Interviewer: The target is the type IV secretory pathway VirD4 components-like protein from Mycobacteroides abscessus: MTSETPDITAGITDLQSAFSVADTLLSNMTGHDRDDSSYWKAIATIPLAGLLYAVSPAGTGAGIAEARRIAGDREDTAGWLAAADTCNQPLLADALRKLIEYNPRQRASVQLIIQSALQ

The starting antibody Fv, numbered sequentially along each chain (H: heavy, L: light, no prefix for the target), is: VH: QVQLVQSGAEVKKPGSSVKVSCKASGYYFLVYLISWVRQAPGQGLEYLGIINPVNNYKNYNEKFKGRVTITADKSTSTAYMELSSLRSEDTAVYYCARSGEEFFSSGSAGLVWGQGTMVTVSS VL: DVVMTQSPLSLPVTLGQPASISCRSSQSVVDDDGNTDLYWFQQRPGQSPRRLIYEISKRDSGVPDRFSGSGSGTDFTLKISRVEAEDVGVYYCMQDIRARQTFGQGTKLEIK

Folding the sequences together gives this model.
């Protein structure tokens, strides 16, 4: 971002704050407000919250730039697995692993929404 | 253990409304979708709608022409389905159901089902 | 809406024999993103529905391996390799493209 605004993940300390930031990012997406985009936004909420939590001060502390890097390379699952392996919130770690384990085409749909939400 | 417990049976008059509750326990309520399905006596299954409690996303079966309202109360881990302008053909068992672990890949189909709530509409 | 048509609607089966239930969709159950949203449910007498199969062929936890799902395009099949007494009930296919769920009419499986 072009301002000195704090990293949006800086306020993530627990499950509720991770969900709140994820919901905010998904709600602010433009160009994806078609009939079916609300469904994919709903599906993407938990894995997005997991990614944000993993890079937040509750996780590695690497911040939003690392989340963008991980989401931006949809063929590189190593970043997603590392986020899951270091995530100390069991529900969110499981959500990240399930994103990676599921069908590649279906995974790509969720990852595309996550990538767009992080822009 | 994961459990969905629904409110008790109801007898209603035509033109009135019914609100069925679905209390969830044994899992983190906000993470999974809750769908509603009904079954008239001797008939098949019919979808009513779905809610995602985390962001209040909702999708309804268009057949009901805005008569159905689905809500969730995060503080009590309870979903509700309200059906208004009741008709005799709305007599059915109403089920709530929670989505499965495959929620990242596709679908919202119920994996864990409530016990059902019989709603009888008669004059 | 996607119409799901099951056959047969009534299926008497001899104990220990195979059973096969057909389900046809009026349009593809593969959504715009390539996801496959085809399910099978079992409803034993007096019970809530039980999900057996998701994504055409994947068995849910605790579902016996005598149940298998297959199919592609618009034609899908649930097979029971050897019917047991506990398999009596009604079986439903269901599609779930973007949470717009529609069920087949059901197939009542009975022991002869």
């Amino acid at each position: 971002m072009t301002s000195e605004t704090p990293d949006i993940t800086a306020g993530i300390t627990d499950l509720q704050s991770a969900f709140s930031v994820a919901d905010t990012l998904l709600s602010n997406m433009t160009g994806h407000d078609r009939d079916d985009s609300s469904y994919w936004k709903a599906i993407a909420t938990i894995p997005l919250a997991g990614l944000l939590y993993a890079v937040s001060p509750a996780g590695t502390g690497a911040g939003i730039a690392e989340a963008r890097r991980i989401a931006g390379d949809r063929e590189d699952t190593a970043g997603w697995l590392a986020a899951a392996d270091t995530c100390n919130q069991p529900l969110l770690a499981d959500a990240l692993r399930k994103l990676i384990e599921y069908n590649p085409r279906q995974r790509a749909s969720v990852q595309l929404i996550i990538q767009s939400a992080l822009q | 253990q994961v459990q969905l417990v629904q409110s008790g049976a109801e007898v209603k008059k035509p033109g009135s409304s019914v609100k069925v509750s679905c209390k969830a326990s044994g899992y983190y309520f906000l993470v999974y979708l809750i769908s509603w399905v009904r079954q008239a006596p001797g008939q098949g299954l019919e979808y009513l709608g779905i809610i995602n409690p985390v962001n209040n996303y909702k999708n309804y079966n268009e057949k009901f022409k805005g008569r159905v309202t689905i809500t969730a109360d995060k503080s009590t881990s309870t979903a509700y389905m309200e059906l208004s302008s009741l008709r005799s053909e709305d007599t059915a068992v109403y089920y709530c159901a929670r989505s499965g672990e495959e929620f990242f890949s596709s679908g919202s189909a119920g994996l864990v089902w409530g016990q059902g709530t019989m709603v009888t509409v008669s004059s | 809406d996607v119409v799901m048509t099951q056959s047969p609607l009534s299926l008497p089966v001899t104990l220990g024999q195979p059973a096969s239930i057909s389900c046809r969709s009026s349009q593809s159950v593969v959504d715009d993103d390539g996801n496959t949203d085809l399910y099978w449910f079992q409803q034993r007498p007096g019970q809530s529905p039980r999900r057996l199969i998701y994504e055409i062929s994947k068995r849910d936890s605790g579902v016996p391996d005598r149940f298998s799902g297959s199919g592609s395009g618009t034609d899908f099949t649930l097979k029971i390799s050897r019917v047991e007494a506990e398999d009596v009930g009604v079986y439903y296919c269901m599609q779930d493209i973007r949470a717009r769920q529609t069920f087949g009419q059901g197939t009542k499986l009975e022991i002869k």

All structures here are modeled, so every effect on binding is a prediction rather than a measurement.

Consider H:Y28->F. Is it predicted to raise, lower, or preserve binding?

Designer: Lower it. In the starting design, our first parent, this CDR-H1 tyrosine rests on a hydrophobic patch formed by target L15, F19 and L91. Phenylalanine lacks only the hydroxyl, but the mutant cannot be placed reliably on the target, so the contacts offer no explanation.

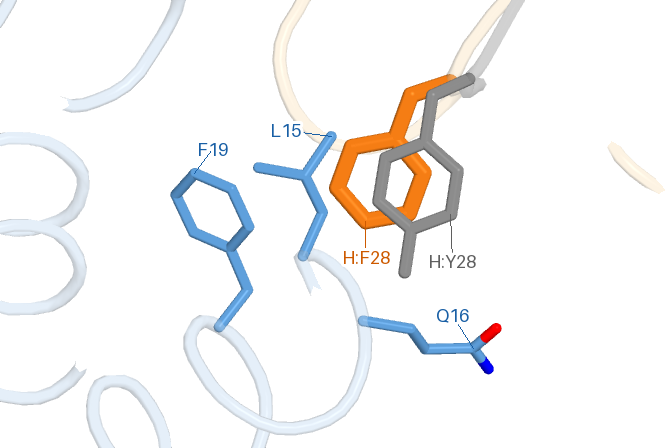
H:Y28->F near target L15, Q16 and F19, with the old binder overlaid on the new pose, the old side chain gray, the new one orange and target residues blue. Dashes in these pictures mark polar contacts in a single prediction; the description keeps to bonds found in a majority of the models.

Interviewer: Does H:G107->Y strengthen or weaken the modeled complex?

Designer: It weakens it. This CDR-H3 glycine only grazes target Y39. A large ring may not fit there, or the loop may need glycine's flexibility, but the mutant's pose is too uncertain to say.

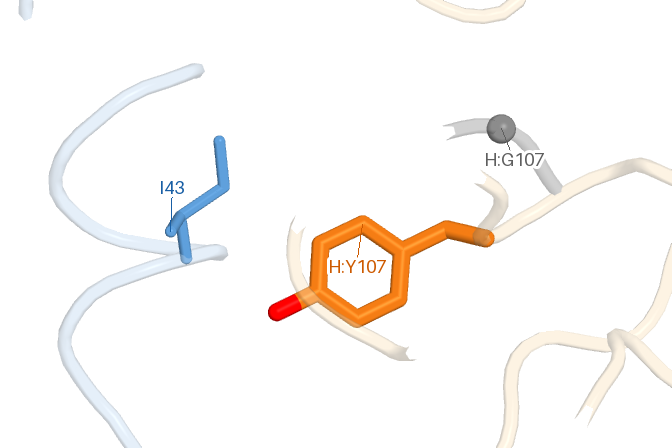
H:G107->Y near target I43, with the old binder overlaid on the new pose.

Interviewer: Suppose I introduce H:F103->L, L:D31->Y and L:T36->V. What happens to binding?

Designer: Predicted binding decreases. H:F103 in CDR-H3 leans on target I46, while the two CDR-L1 residues have no consistent target contact. Leucine may cover I46 less well, but with three changes and no dependable pose, the cause stays open.

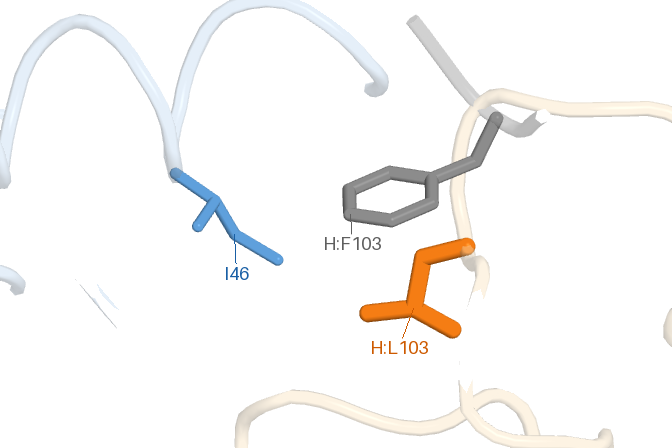
H:F103->L beside target I46.

Interviewer: Evaluate H:V31->I, L:N35->F and L:A99->F together: better binder, worse binder, or equivalent?

Designer: A better binder, by prediction. In CDR-H1, H:I31 keeps valine's contacts with target I46 and L91. In CDR-L1, L:F35 gives up asparagine's hydrogen bond to Q106 but still lies against it. In CDR-L3, L:F99 touches both Y39 and A42, where alanine reaches only Y39, and H:Y57 loses its own Y39 contact. All three changes add nonpolar surface, which plausibly helps, though this mutant cannot separate their effects. It becomes the parent.

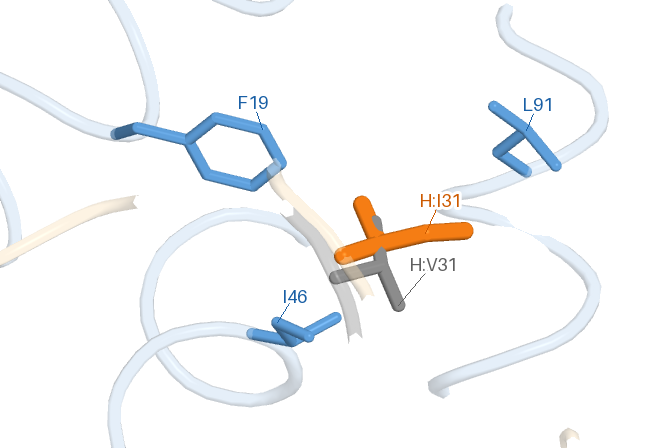
H:V31->I among target F19, I46 and L91.

Interviewer: Is H:N52->F expected to increase affinity for the target?

Designer: Yes, a large increase is expected. The CDR-H2 asparagine hydrogen-bonds to the backbone of target A42, whereas phenylalanine lies across A42 and I46, a helical turn apart. Covering those nonpolar side chains appears to be worth more than the hydrogen bond. Elsewhere, H:Y57 regains Y39 and L:D32 adds a backbone hydrogen bond to R105, while H:L30 leaves F19 and H:F103 leaves I43. This is the new parent.

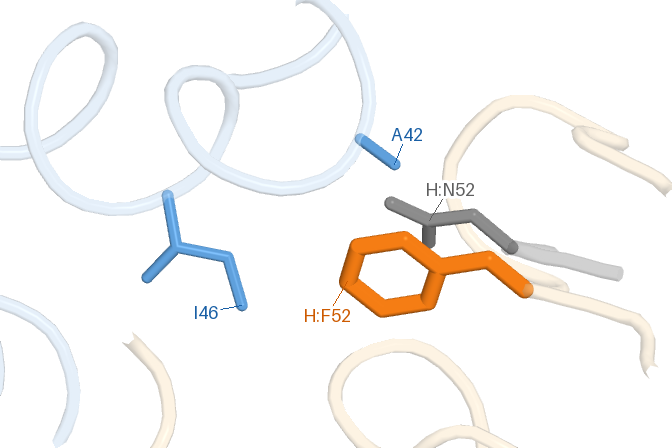
H:N52->F beside target A42 and I46.

Interviewer: Assume L:D33->R is introduced. Is binding predicted to drop?

Designer: Yes, it is predicted to drop. The CDR-L1 aspartate touches target W40 and hydrogen-bonds to S109. Arginine keeps W40 and reaches I43 and V110, but the S109 bond goes, as does the one from L:D32 to R105. The long, positive side chain may unsettle the loop's polar contacts, at a cost the extra packing does not repay.

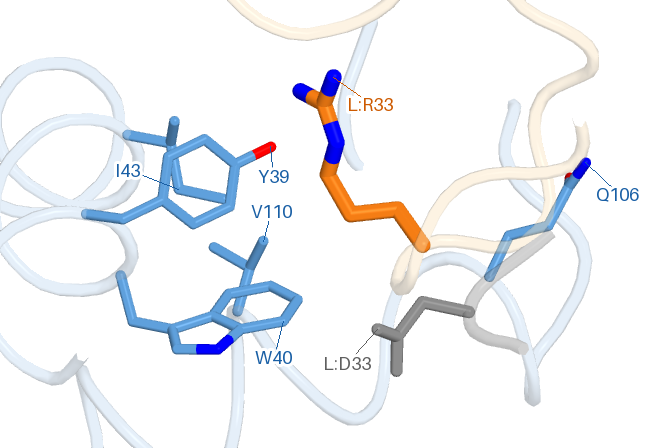
L:D33->R near target Y39, W40, I43, Q106 and V110, with the old binder overlaid on the new pose.

Interviewer: Consider H:V54->L, H:Y57->N and L:F35->L. Do they raise, lower, or preserve predicted binding?

Designer: They lower it sharply. In CDR-H2, H:L54 still meets target F19 and T45, but H:N57 keeps only S38 of the S38, Y39 and A42 that tyrosine covers. L:F35 touches W40 and Q106, and leucine retains just Q106. H:K58 gains a backbone hydrogen bond to S38. Losing two broad aromatic surfaces is a likely cause, although no single change can be blamed.

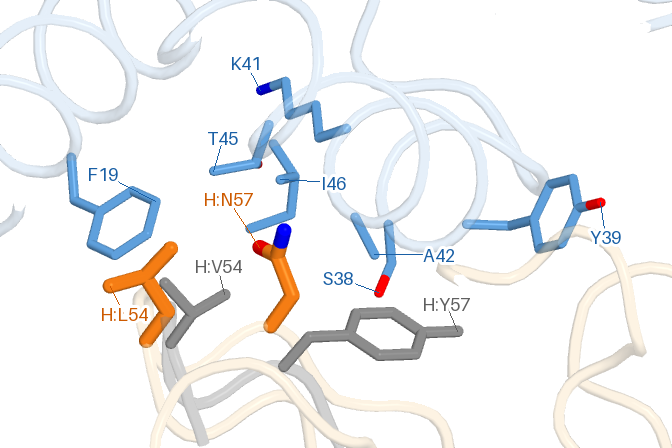
H:Y57->N and H:V54->L near target residues including F19, S38, Y39, A42 and T45.

Interviewer: Does H:N55->L strengthen or weaken the complex?

Designer: Neither, as far as the prediction goes. This CDR-H2 residue trades a hydrogen bond to target T45 for packing against F19, D23, A42 and T45. The pose shifts, however: H:Y28 loses F19, H:I31 moves from F19 and I46 to L15, and H:E102 approaches the similarly negative D94. Gains and losses seem to cancel, and the parent keeps asparagine.

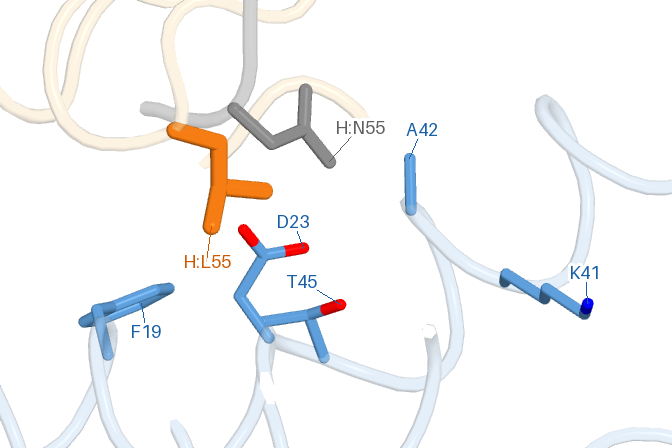
H:N55->L among target F19, D23, K41, A42 and T45.

Interviewer: Say I combine H:N55->L with H:F104->N and H:S105->K. What happens to binding?

Designer: Computed binding falls steeply. In the parent, H:N55 bonds to target T45, while in CDR-H3, H:F104 sits against K98, L99 and Y102, and H:S105 brushes Y102 and Q106. The mutant has no trustworthy pose. Since H:N55->L alone is about neutral, suspicion falls on the CDR-H3 pair, which removes a ring and adds positive charge to a region facing K98.

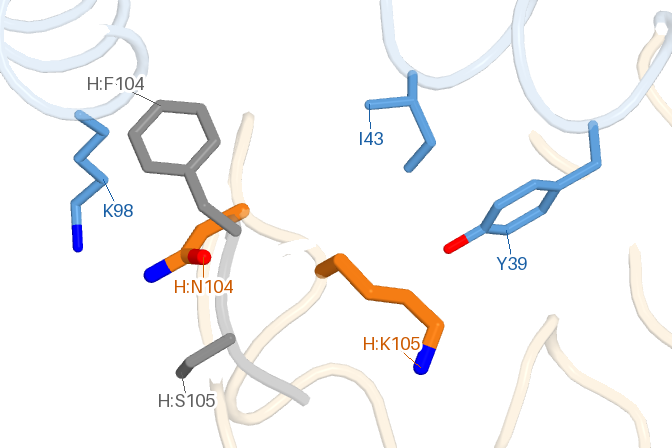
H:F104->N and H:S105->K with target Y39, I43 and K98, the old binder overlaid on the new pose.

Interviewer: Evaluate H:Y28->I, H:G100->A and H:E101->Q: better, worse, or equivalent?

Designer: A worse binder in the model. Tyrosine covers target L15, F19 and L91, whereas isoleucine only skims L15 and L91. In CDR-H3, neither H:G100 nor its replacement has a lasting contact, and H:Q101 loses glutamate's backbone hydrogen bond to K98. H:E102 also ends up near D94. Thinner packing, the lost bond and charge repulsion could each contribute.

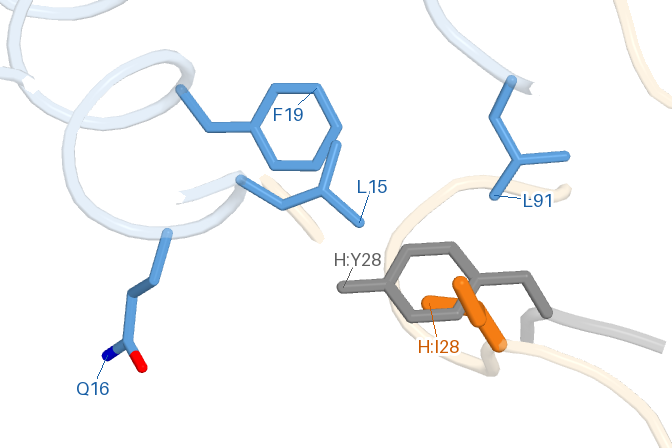
H:Y28->I near target L15, Q16, F19 and L91.

Interviewer: Is L:V30->L expected to increase affinity?

Designer: Yes, an increase is expected, although neither side chain at this CDR-L1 position stays in touch with the target. L:F35 gains a backbone hydrogen bond to Y39, while L:D33 loses its W40 contact and S109 bond, and H:F104 stops packing against Y102. The leucine may adjust how the loop sits, but the contacts do not clearly explain the gain. This mutant becomes the parent.

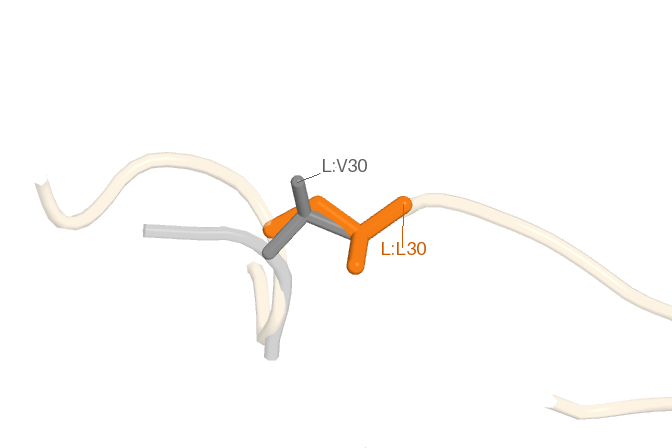
L:V30->L, with the old binder overlaid on the new pose and no target residue close enough to show.

Interviewer: Assume L:F35->N restores the original residue. Is binding predicted to drop?

Designer: Yes, a drop is predicted. L:F35 now contacts target W40, I43, Y102 and Q106, besides its backbone bond to Y39. Asparagine replaces all that with hydrogen bonds to N103 and Q106. Among other shifts, H:F104 loses I46 and L:G34 loses a backbone bond to Q106. As with H:F52, broad aromatic packing seems to suit this surface better than a small polar group, so phenylalanine stays.

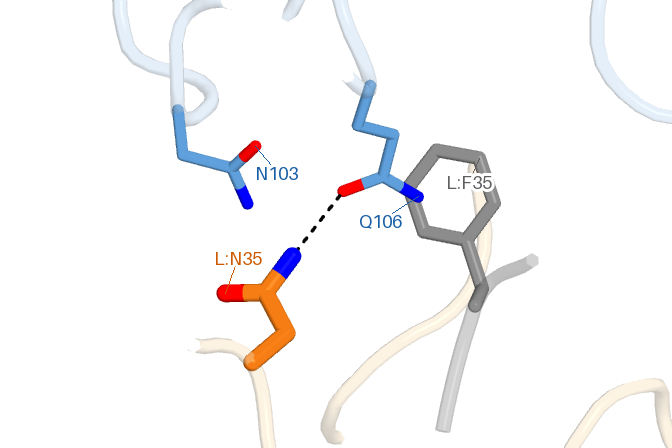
L:F35->N beside target N103 and Q106, with the old binder overlaid on the new pose.

Interviewer: Consider H:Y28->F on the current parent. Does it raise, lower, or preserve binding?

Designer: It lowers predicted binding again. This time the ring is seen against the same target L15, F19 and L91 as tyrosine. Elsewhere, L:R98 is no longer close to the positive R34, which should if anything help. The hydroxyl seems to matter in a way these contacts do not reveal.

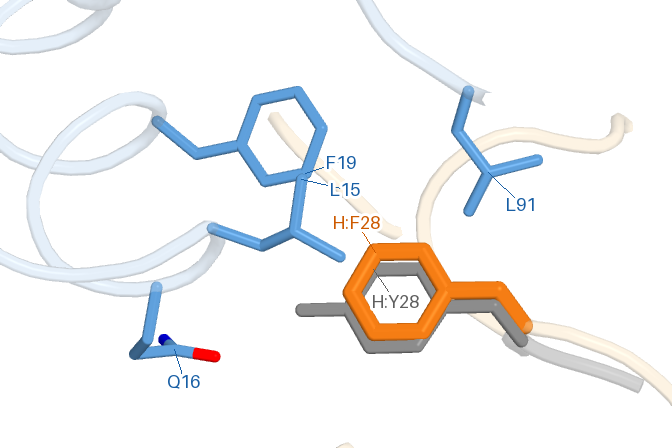
H:Y28->F among target L15, Q16, F19 and L91.

Interviewer: Does H:Y28->Q strengthen or weaken the modeled complex?

Designer: It weakens it. Glutamine holds on to target L91 but loses L15 and F19. H:I31 also leaves F19, and H:F104 loses K98 and its backbone bond to Y102, though CDR-L1 picks up contacts with S109 and Y39. Neither a polar group nor a plain ring replaces tyrosine, which suggests that the site favors having both.

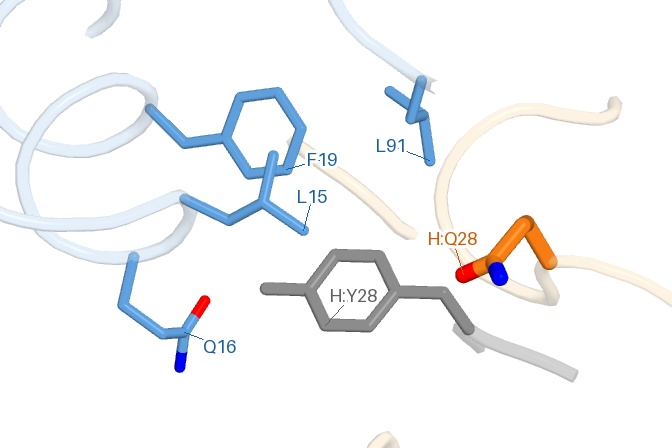
H:Y28->Q near target L15, Q16, F19 and L91.

Interviewer: If I introduce H:I31->M, what happens to binding?

Designer: Predicted binding stays about level. Methionine meets the same target F19, I46 and L91 as isoleucine. Around it, the gains include a salt bridge from H:E101 to K98, while L:F35 loses Y102. The patch apparently accepts either hydrophobic shape, and the parent keeps isoleucine.

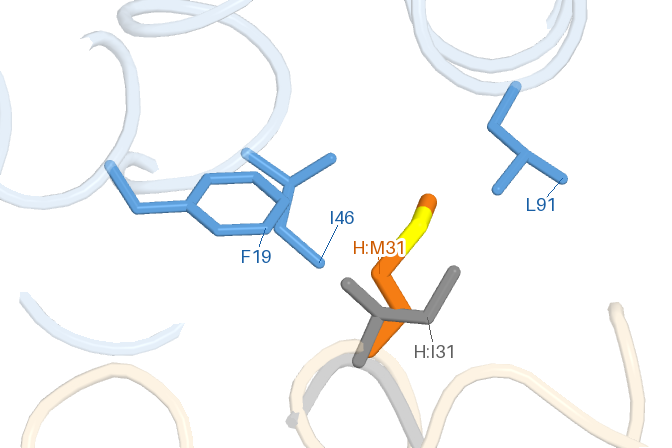
H:I31->M among target F19, I46 and L91.

Interviewer: Evaluate H:V54->Y: better binder, worse binder, or equivalent?

Designer: A much worse binder, by prediction. Valine fits against target F19 and T45. Tyrosine contacts F19 and D23 and hydrogen-bonds to the backbones of F19 and S20. Despite some gains elsewhere, H:Y28 loses L15, H:F52 loses I46 and H:N55 loses its bond to T45. The bulky ring probably makes its own contacts by displacing more useful ones.

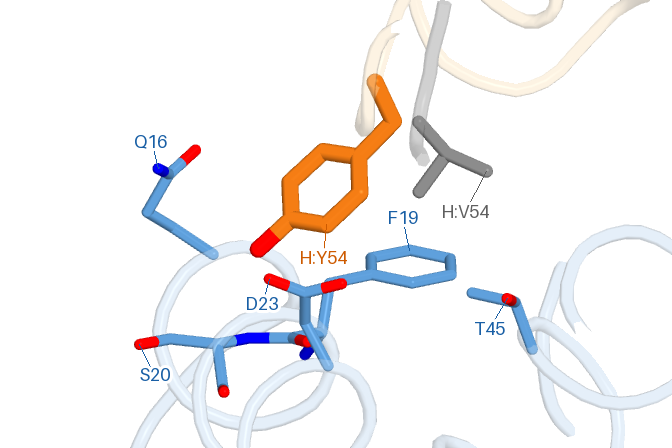
H:V54->Y near target Q16, F19, S20, D23 and T45.

Interviewer: Which design comes out best overall?

Designer: The parent carrying H:V31->I, H:N52->F, L:V30->L, L:N35->F and L:A99->F. Its interface is modeled with confidence, and it is predicted to bind far better than the start. Its sequence is: VH: QVQLVQSGAEVKKPGSSVKVSCKASGYYFLIYLISWVRQAPGQGLEYLGIIFPVNNYKNYNEKFKGRVTITADKSTSTAYMELSSLRSEDTAVYYCARSGEEFFSSGSAGLVWGQGTMVTVSS VL: DVVMTQSPLSLPVTLGQPASISCRSSQSVLDDDGFTDLYWFQQRPGQSPRRLIYEISKRDSGVPDRFSGSGSGTDFTLKISRVEAEDVGVYYCMQDIRFRQTFGQGTKLEIK

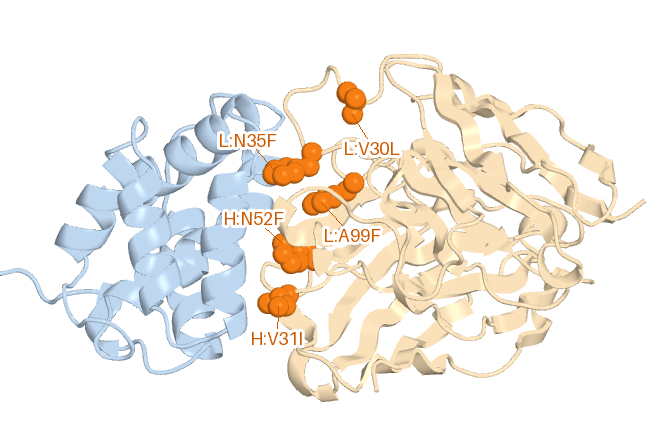
The whole final complex, with the target pale blue, the binder pale orange and side chains that differ from the start as orange spheres.

Interviewer: What does this target want from a binder?

Designer: The predictions favor aromatic and hydrophobic cover for its helices. The clearest cases are H:F52 on target A42 and I46, and L:F35 on W40, I43, Y102 and Q106, each preferred to a hydrogen-bonding asparagine. Around F19 and L91, they favor tyrosine at H:28 and isoleucine or methionine at H:31, with a compact valine at H:54 beside T45.

The rings of H:Y57 and L:F99 cover Y39, and H:F104 meets I46 and K98, though the evidence for these comes only from combined changes. H:N55 supplies a hydrogen bond to T45 and L:R98 a salt bridge to D36, while leucine at L:30 seems to help indirectly.

The predictions argue against stripping out those rings, placing tyrosine at H:54 or H:107, or putting arginine at L:33. Judge each new contact together with what its neighbors lose.